Edits to a nanobody designed against an HTH arsR-type domain-containing protein

The target was an HTH arsR-type domain-containing protein with the sequence: MTQLDTNLVNEAAKIYKVLSNSRRISILFFLRNASKEVDVSTIATTLDLAQPVVSKQLGILEKYNLVKHHKHGTHVFYFLNDPDVLSMIDAMIEHVEHTAKEHPTNLY

The starting nanobody, numbered sequentially rather than by an antibody scheme, was: ELQLVESGGGLVQAGGSLTVSCAASGRTDSIYAMGWSRQAPGKERELVAGIRGRGVTKYADTVKGRFTISRDNAKNTLYLQMNSLKPEDTAMYYCAARVWVAVDTFPTYWGQGTQVTVSG

Folding the sequences together gives this model.
């Protein structure tokens, strides 16, 4: 494989634009740190965001296959399941934790 | 508001073991990470051990292999099992938590501490 298809490069760039947002990054980090799938109200309370804002960000993330959802009754739960997405998020968390000088005294 | 209360400190002989606990209450669903720090007389506070979601842990080099951090999410309680204790482990042990309060804001909350004294 000597070169990427121009279409593949453009699709990858769209994903990085989606990730270039502090609200969406925070949602991904929260979901990765969670031990189980999480409903919208818990995400909203944790990040101090209105639920419609959270739902919109989750919709954008799901459009690009970065999160998935399950419905259980009237509740919608979100989670991360794609191994490639998990690896990408883990690498970013580890990089940020490794290089963060503001963690020298106490915790992660 | 999050509250952290330590317990289990005391006097123990060198080579002995002790478990300290930290009960968390309040907005515990927003906790990103928890940990233990300690401060000996005349020294700066230092990280002893930390734990975050999915059970990811880290330890200070001085306690690796001797101390084990764990968390019971159902009880919202953090533990530090300390084995093979040395006089140098004598310190006030503080529970700490980093908590999401907003998208980019993770203040650290501290308990009042519990004293561990290792006699030689």
């Amino acid at each position: 494989m000597t070169q990427l298809d121009t279409n593949l490069v453009n699709e990858a760039a769209k994903i990085y634009k989606v990730l270039s947002n502090s609200r969406r990054i925070s949602i991904l980090f929260f979901l990765r740190n969670a031990s189980k799938e999480v409903d919208v109200s818990t995400i909203a309370t944790t990040l101090d965001l209105a639920q419609p804002v959270v739902s919109k960000q989750l919709g954008i993330l799901e459009k690009y296959n970065l999160v998935k959802h399950h419905k259980h009754g009237t509740h919608v739960f979100y989670f991360l399941n794609d191994p490639d997405v998990l690896s990408m998020i883990d690498a970013m968390i580890e990089h940020v934790e490794h290089t963060a000088k503001e963690h020298p005294t106490n915790l992660y | 508001e999050l509250q952290l209360v330590e317990s289990g400190g005391g006097l123990v002989q060198a080579g002995g073991s002790l478990t300290v606990s930290c009960a968390a209450s309040g907005r515990t669903d927003s906790i990103y990470a928890m940990g233990w720090s300690r401060q000996a007389p005349g020294k700066e506070r230092e990280l002893v051990a930390g734990i975050r979601g999915r059970g990811v842990t880290k330890y200070a080099d001085t306690v690796k292999g001797r101390f084990t951090i764990s968390r019971d999410n159902a009880k919202n309680t953090l533990y530090l099992q300390m084995n093979s204790l040395k006089p140098e482990d004598t310190a006030m042990y503080y529970c700490a938590a980093r908590v999401w309060v907003a998208v980019d804001t993770f203040p650290t909350y501290w308990g009042q501490g519990t004293q561990v004294t290792v006699s030689g």

All structures and effects described here were predicted by computation, and none was tested experimentally.

The first mutant carried V56H in CDR2, where Val56 lay against target Tyr108 and hydrogen-bonded to it through the backbone. With this edit, the complex was predicted to form less readily, and the starting design remained the parent. No reliable binding geometry emerged, but the larger, more polar histidine may have suited the tyrosine ring less well than a compact hydrophobic group.

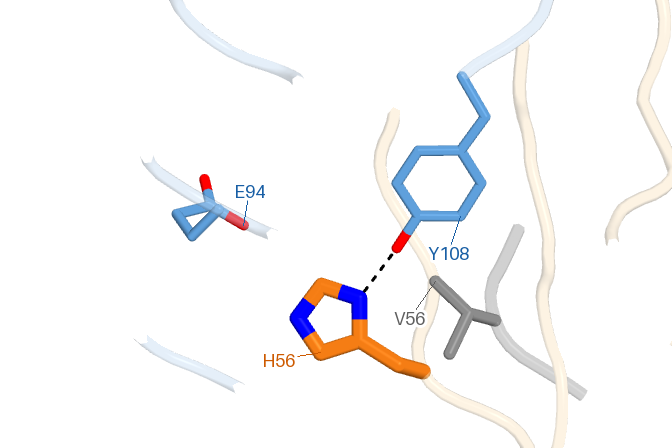
V56H near target Glu94 and Tyr108, with the old side chain in gray, the new one in orange and target residues in blue. Each close-up shows one of several predicted models, with close polar atoms joined by dashes; the description keeps to bonds found in a majority of the models.

Y32F was examined in CDR1. Tyr32 touched target Asn33 and Tyr108, and hydrogen-bonded to Asn33 through its backbone and to Glu97 through its side chain. Predicted binding was diminished, and the mutant could not be placed with confidence. Phenylalanine lacks only the hydroxyl, which suggested that the bond to target Glu97 mattered.

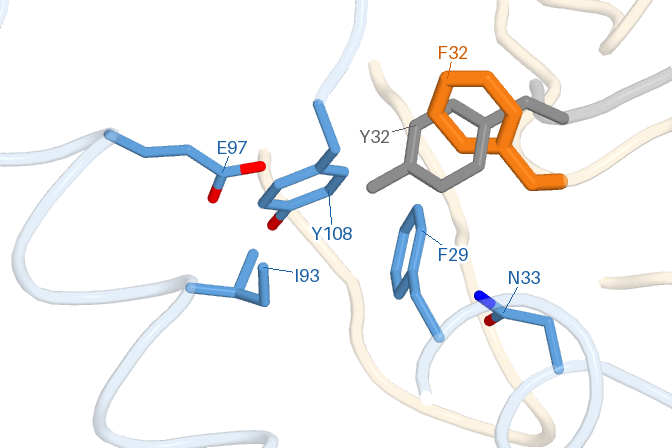
Y32F among target Phe29, Asn33, Ile93, Glu97 and Tyr108.

W100M replaced a CDR3 tryptophan that rested on target Phe30, Thr46 and Leu47. This mutant was predicted to bind about as well as the parent, which was kept. Met100 contacted target Ser26 and Phe30, and binder Asn73 reached target Ser35, while the backbone hydrogen bonds from Tyr32 to target Asn33 and from Val103 to target Ser26 disappeared. A flexible hydrophobic side chain could apparently stand in for the ring on this largely nonpolar patch.

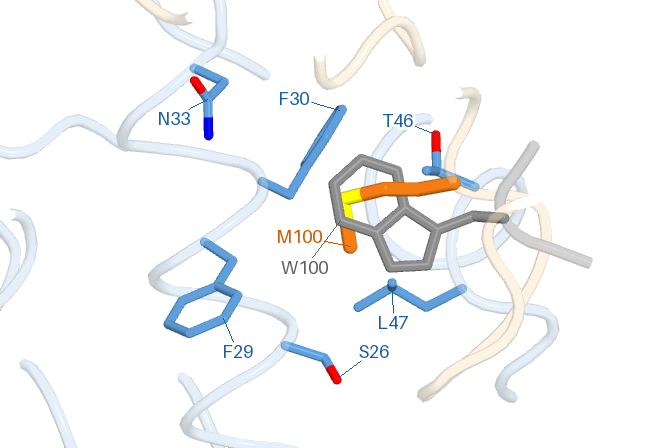
W100M with target Ser26, Phe30, Thr46 and Leu47.

S30Y+G35N enlarged two CDR1 residues that only grazed target Thr46 and Leu107, respectively. Once the pair was introduced, the modelled interaction weakened. The binding geometry was uncertain, and crowding at either position was a possible cause.

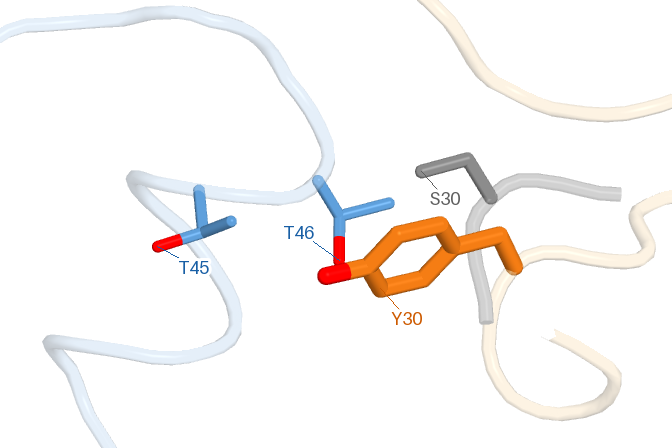
S30Y beside target Thr45 and Thr46.

F106L changed a CDR3 phenylalanine that had no consistent contact with the target. The complex was predicted to form more readily, and this mutant became the parent. Leu106 made no lasting contact either. Binder Arg54 gained a hydrogen bond to the backbone of target Ala34 and stopped leaning on target Arg32, while Gly53 lost its bond to target Asn33 and Ala96 its contact with target Leu107. These shifts did not clearly explain the gain, which may have arisen indirectly through loop shape.

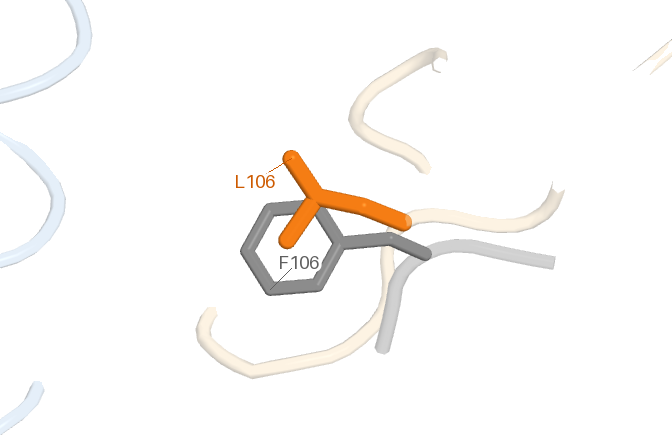
F106L, with no target residue close enough to be drawn.

D29M+A102V altered Asp29 in CDR1, at the fringe of target Phe30 and Thr46, and Ala102 in CDR3, which brushed target Thr46, Leu47 and Asp48. Computed binding was greatly diminished, and no dependable arrangement was found. A branched valine may have crowded the CDR3 loop, or methionine may have suited the interface edge poorly.

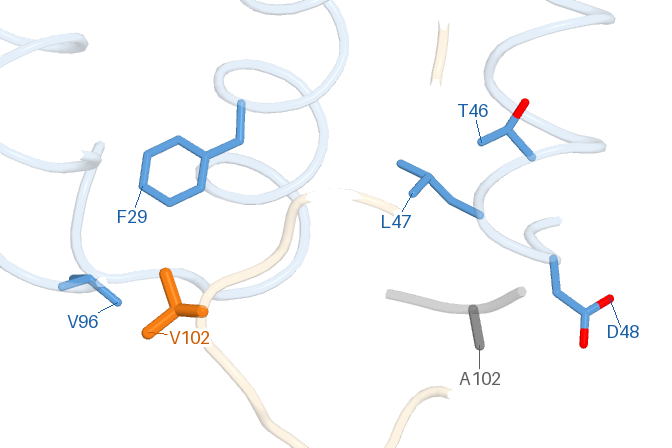
A102V laid onto the parent's pose, near target Thr46, Leu47 and Asp48.

In Y32S+K58L, one edit removed the tyrosine bonded to target Asn33 and Glu97. The other removed a CDR2 lysine that lay along target Tyr108 and hydrogen-bonded to the backbone of Asn106. The mutant was predicted to bind far worse. Its contacts could not be assigned, but serine was probably too short to reach Glu97, and a leucine side chain cannot donate a hydrogen bond.

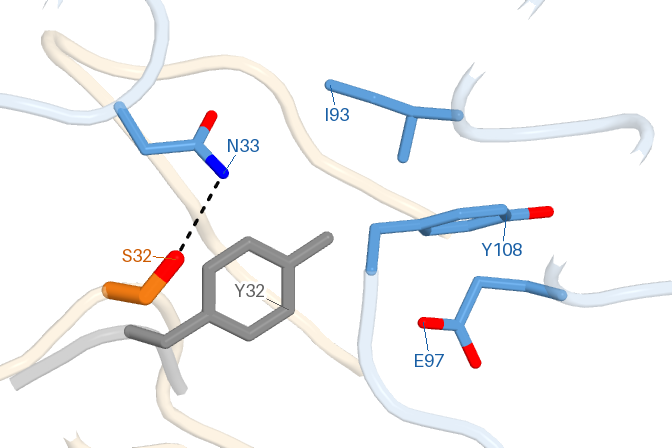
Y32S with target Asn33, Ile93, Glu97 and Tyr108.

Y32G+G50F replaced the same tyrosine along with CDR2 Gly50, which sat just beside target Leu107 and Tyr108. With both edits in place, the predicted interaction weakened sharply, leaving no well-defined complex. Glycine would have given up the tyrosine's side-chain contacts, and phenylalanine may have intruded on the space for the target's C-terminal tail.

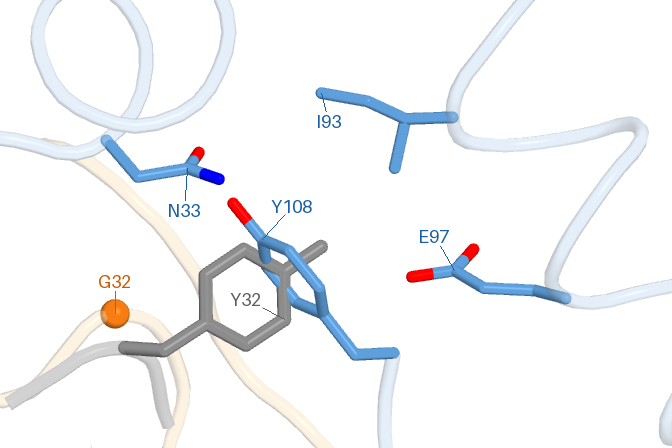
Y32G with target Asn33, Ile93, Glu97 and Tyr108.

Y32N+I51V combined a change to the partner of target Asn33 and Glu97 with one at CDR2 Ile51, which had marginal contact with target Tyr108. The complex was expected to form far less readily. The nanobody's placement was unresolved, and this mutant alone could not apportion the loss.

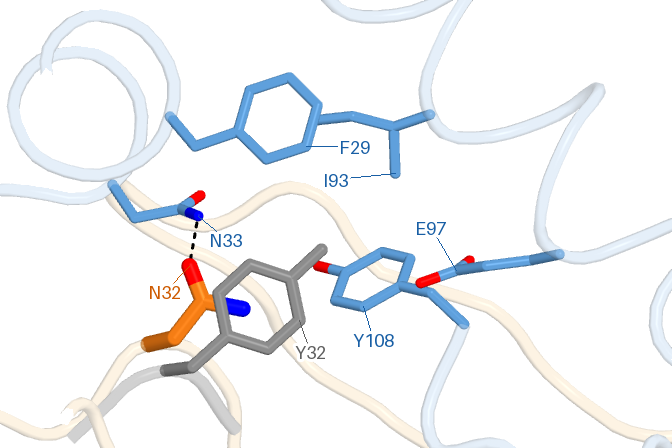
Y32N, from the double mutant, near target Asn33, Glu97 and Tyr108.

Y32N was then examined alone, again removing the ring that lay against target Asn33 and reached Glu97. Predicted binding was diminished, though less severely, implying that I51V had added to the preceding loss. Asn32 still touched and hydrogen-bonded to target Asn33 but no longer bonded to Glu97. Binder Arg52 also left its salt bridge with Glu97 and moved toward target Asn33 and the like-charged Arg32. Holding Asn33 apparently could not make up for releasing Glu97.

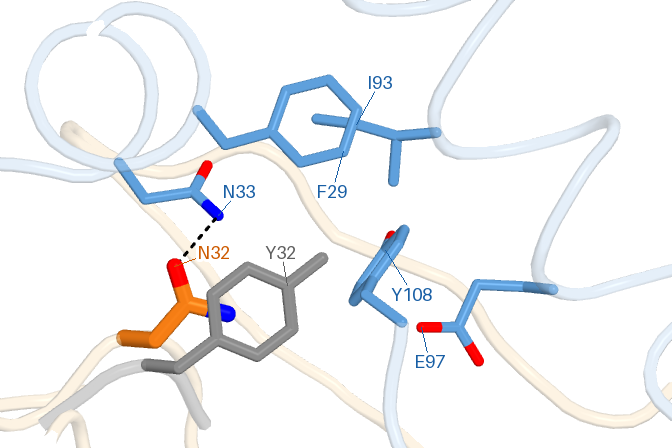
Y32N alone, near target Asn33, Glu97 and Tyr108.

R52F+A97Q changed CDR2 Arg52, which formed that salt bridge and lay against target Tyr108, and CDR3 Ala97, which skimmed target Leu107. This mutant bound far worse in the prediction and had no trustworthy pose. Loss of the positive charge facing Glu97 was a plausible cause, although the bulkier glutamine could also have contributed.

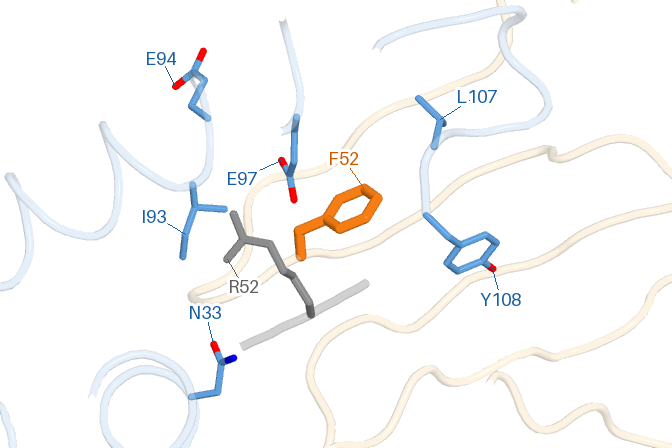
R52F with target Asn33, Glu94, Glu97, Leu107 and Tyr108.

S30G+G53K altered Ser30, which in this parent hydrogen-bonded to target Thr46, and CDR2 Gly53, which lightly touched target Asn33. Once these edits were made, the computed interaction weakened greatly. No settled geometry was obtained, but a lysine may have been hard to fit where the loop had used a glycine.

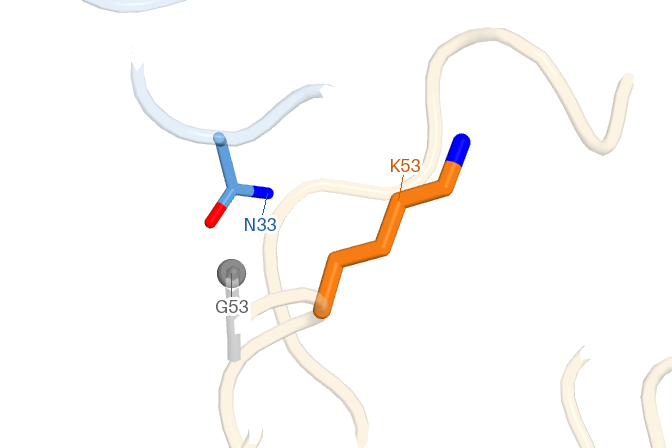
G53K beside target Asn33.

D29L+G35M put hydrophobic side chains at two CDR1 positions with only glancing contacts, Asp29 near target Phe30 and Thr46, and Gly35 near target Leu107. The complex was predicted to form much less readily, and its structure was uncertain. As with S30Y+G35N, a side chain at position 35 may have obstructed the target's tail, though neither mutant isolated that effect.

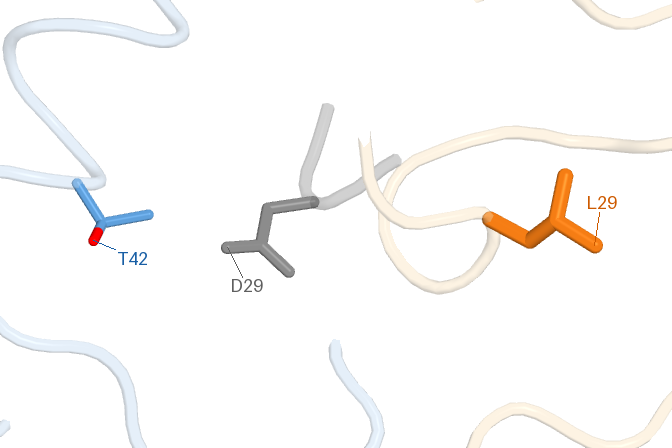
D29L laid onto the parent's pose, near target Thr42.

S30A+V103Y removed the serine hydroxyl bonded to target Thr46 and enlarged CDR3 Val103, which touched target Ser22, Arg23, Ser26 and Leu49 and shared a backbone hydrogen bond with target Leu47. Predicted binding was enhanced, and the mutant became the parent. Ala30 only grazed Thr46. Tyr103 kept the contacts with Ser22, Arg23, Leu47 and Leu49 and bonded to Ser26 through its backbone, while binder Ala96 and Arg98 settled against target Leu107. The aromatic ring may have covered the same patch more fully than valine.

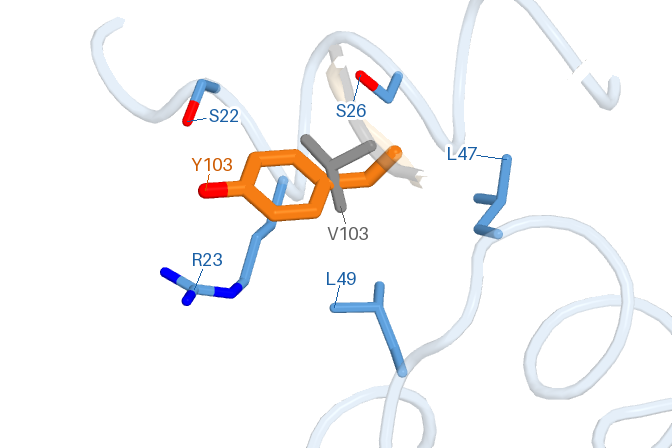
V103Y among target Ser22, Arg23, Ser26, Leu47 and Leu49.

A30S restored serine where Ala30 had little contact with target Thr46. The mutant was predicted to bind about the same, so the parent kept alanine. Ser30 also only skimmed Thr46 and did not recover its hydrogen bond. This indifference pointed to V103Y as the source of the preceding gain.

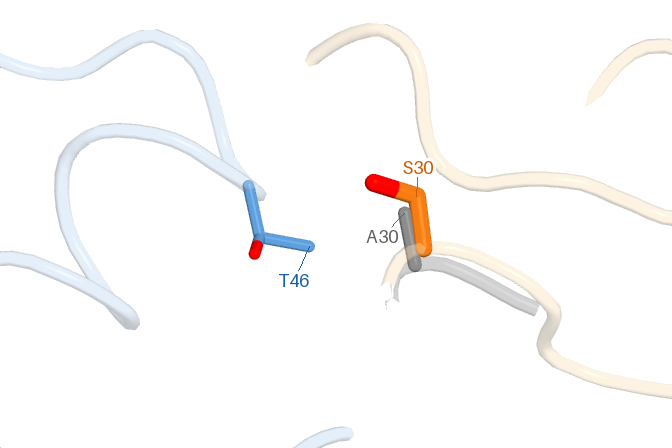
A30S beside target Thr46.

G50Y+W100N changed Gly50, at the edge of target Tyr108, and Trp100, which now spanned target Ser26, Phe29, Phe30, Thr46 and Leu47. After these edits, the modelled interaction weakened sharply, with no credible placement of the nanobody. Unlike methionine, a small polar asparagine probably could not cover the hydrophobic patch, and a ring at position 50 may again have crowded the target's tail.

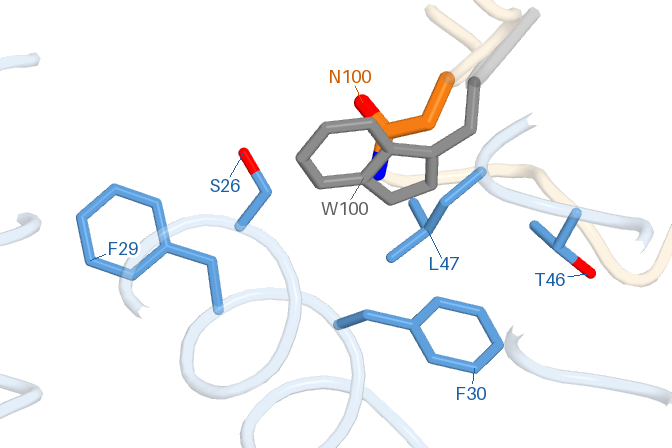
W100N laid onto the parent's pose, with target Ser26, Phe29, Phe30, Thr46 and Leu47.

D29E+A102S altered Asp29, then loosely adjoining target Phe30 and Thr42, and Ala102, which brushed target Thr46, Leu47 and Asp48. The complex was predicted to form more readily, and both edits were carried forward. Glu29 lay at the margin of target Phe30 and Thr46, and Ser102 kept alanine's light contacts. Binder Arg54 again leaned on target Arg32, while Trp100 lost contact with target Phe29. The contacts did not explain the gain, although polar side chains may have suited these edge positions better than the hydrophobic ones tried earlier.

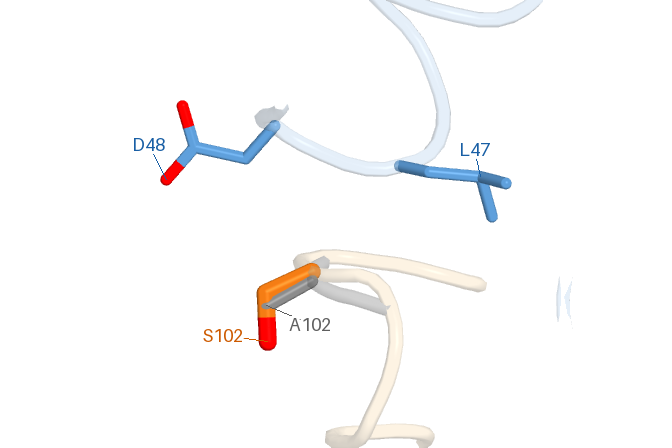
A102S beside target Leu47 and Asp48.

R98M+Y103V was examined in CDR3. Arg98 formed a salt bridge with target Glu102, hydrogen-bonded to the backbone of Leu107 and Tyr108, and rested against Tyr108, while Tyr103 covered target Ser22, Arg23 and Leu49. Predicted binding was greatly diminished, and the parent was retained. Met98 touched only target Leu107, and binder Thr57 and Lys58 lost their backbone bonds to Tyr108. Val103 kept its backbone bonds but no longer reached Ser22. New contacts from binder Arg27 to target Thr46 and from framework Leu47 to target Leu107 did not compensate. A looser hold on the tail probably compounded the reversal of V103Y.

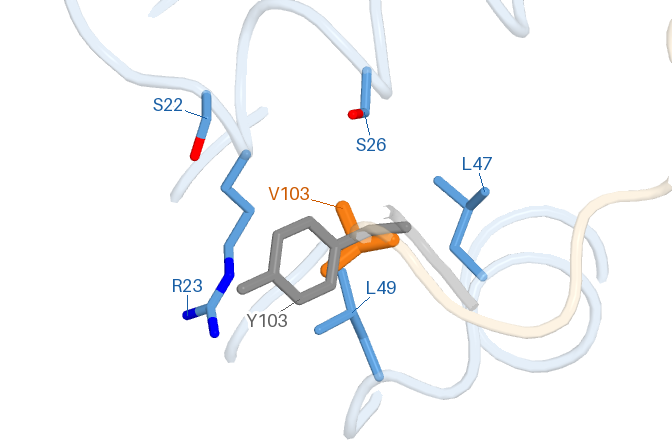
Y103V among target Ser22, Arg23, Ser26, Leu47 and Leu49.

The best design overall carried D29E+S30A+A102S+V103Y+F106L and was predicted to bind far better than the starting nanobody, with moderate confidence in its modelled interface. Its sequence was: ELQLVESGGGLVQAGGSLTVSCAASGRTEAIYAMGWSRQAPGKERELVAGIRGRGVTKYADTVKGRFTISRDNAKNTLYLQMNSLKPEDTAMYYCAARVWVSYDTLPTYWGQGTQVTVSG

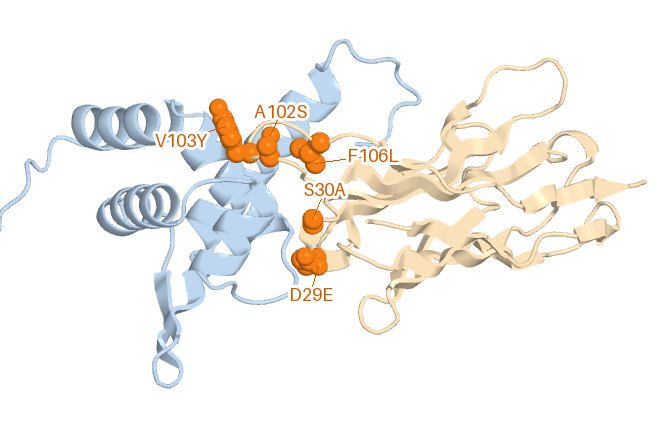
The final complex, with the target in pale blue, the binder in pale orange and side chains that differ from the start as orange spheres.

Taken together, the predictions favored a binder that held both the target's C-terminal tail and its helices. At the tail, binder Val56, Thr57 and Lys58 supplied backbone hydrogen bonds to target Tyr108, and a long, positive Arg98 bonded to the tail's backbone and paired with target Glu102. Target Glu97 was best served by the hydroxyl of binder Tyr32 and the charge of Arg52. The helical patch around target Phe30 and Leu47 called for a large hydrophobic residue at binder position 100, either tryptophan or methionine, and the patch around target Ser22, Arg23 and Leu49 favored tyrosine over valine at 103.

Away from these anchors, the predictions favored leucine at binder position 106 and, as a pair, glutamate at 29 and serine at 102. They disfavored every tested replacement of Tyr32, as well as histidine at 56. On the weaker evidence of paired edits, they also argued against removing the positive side chains at 52, 58 and 98, making 100 small and polar, placing hydrophobic bulk at 29 and 102, or enlarging the glycines at 35, 50 and 53.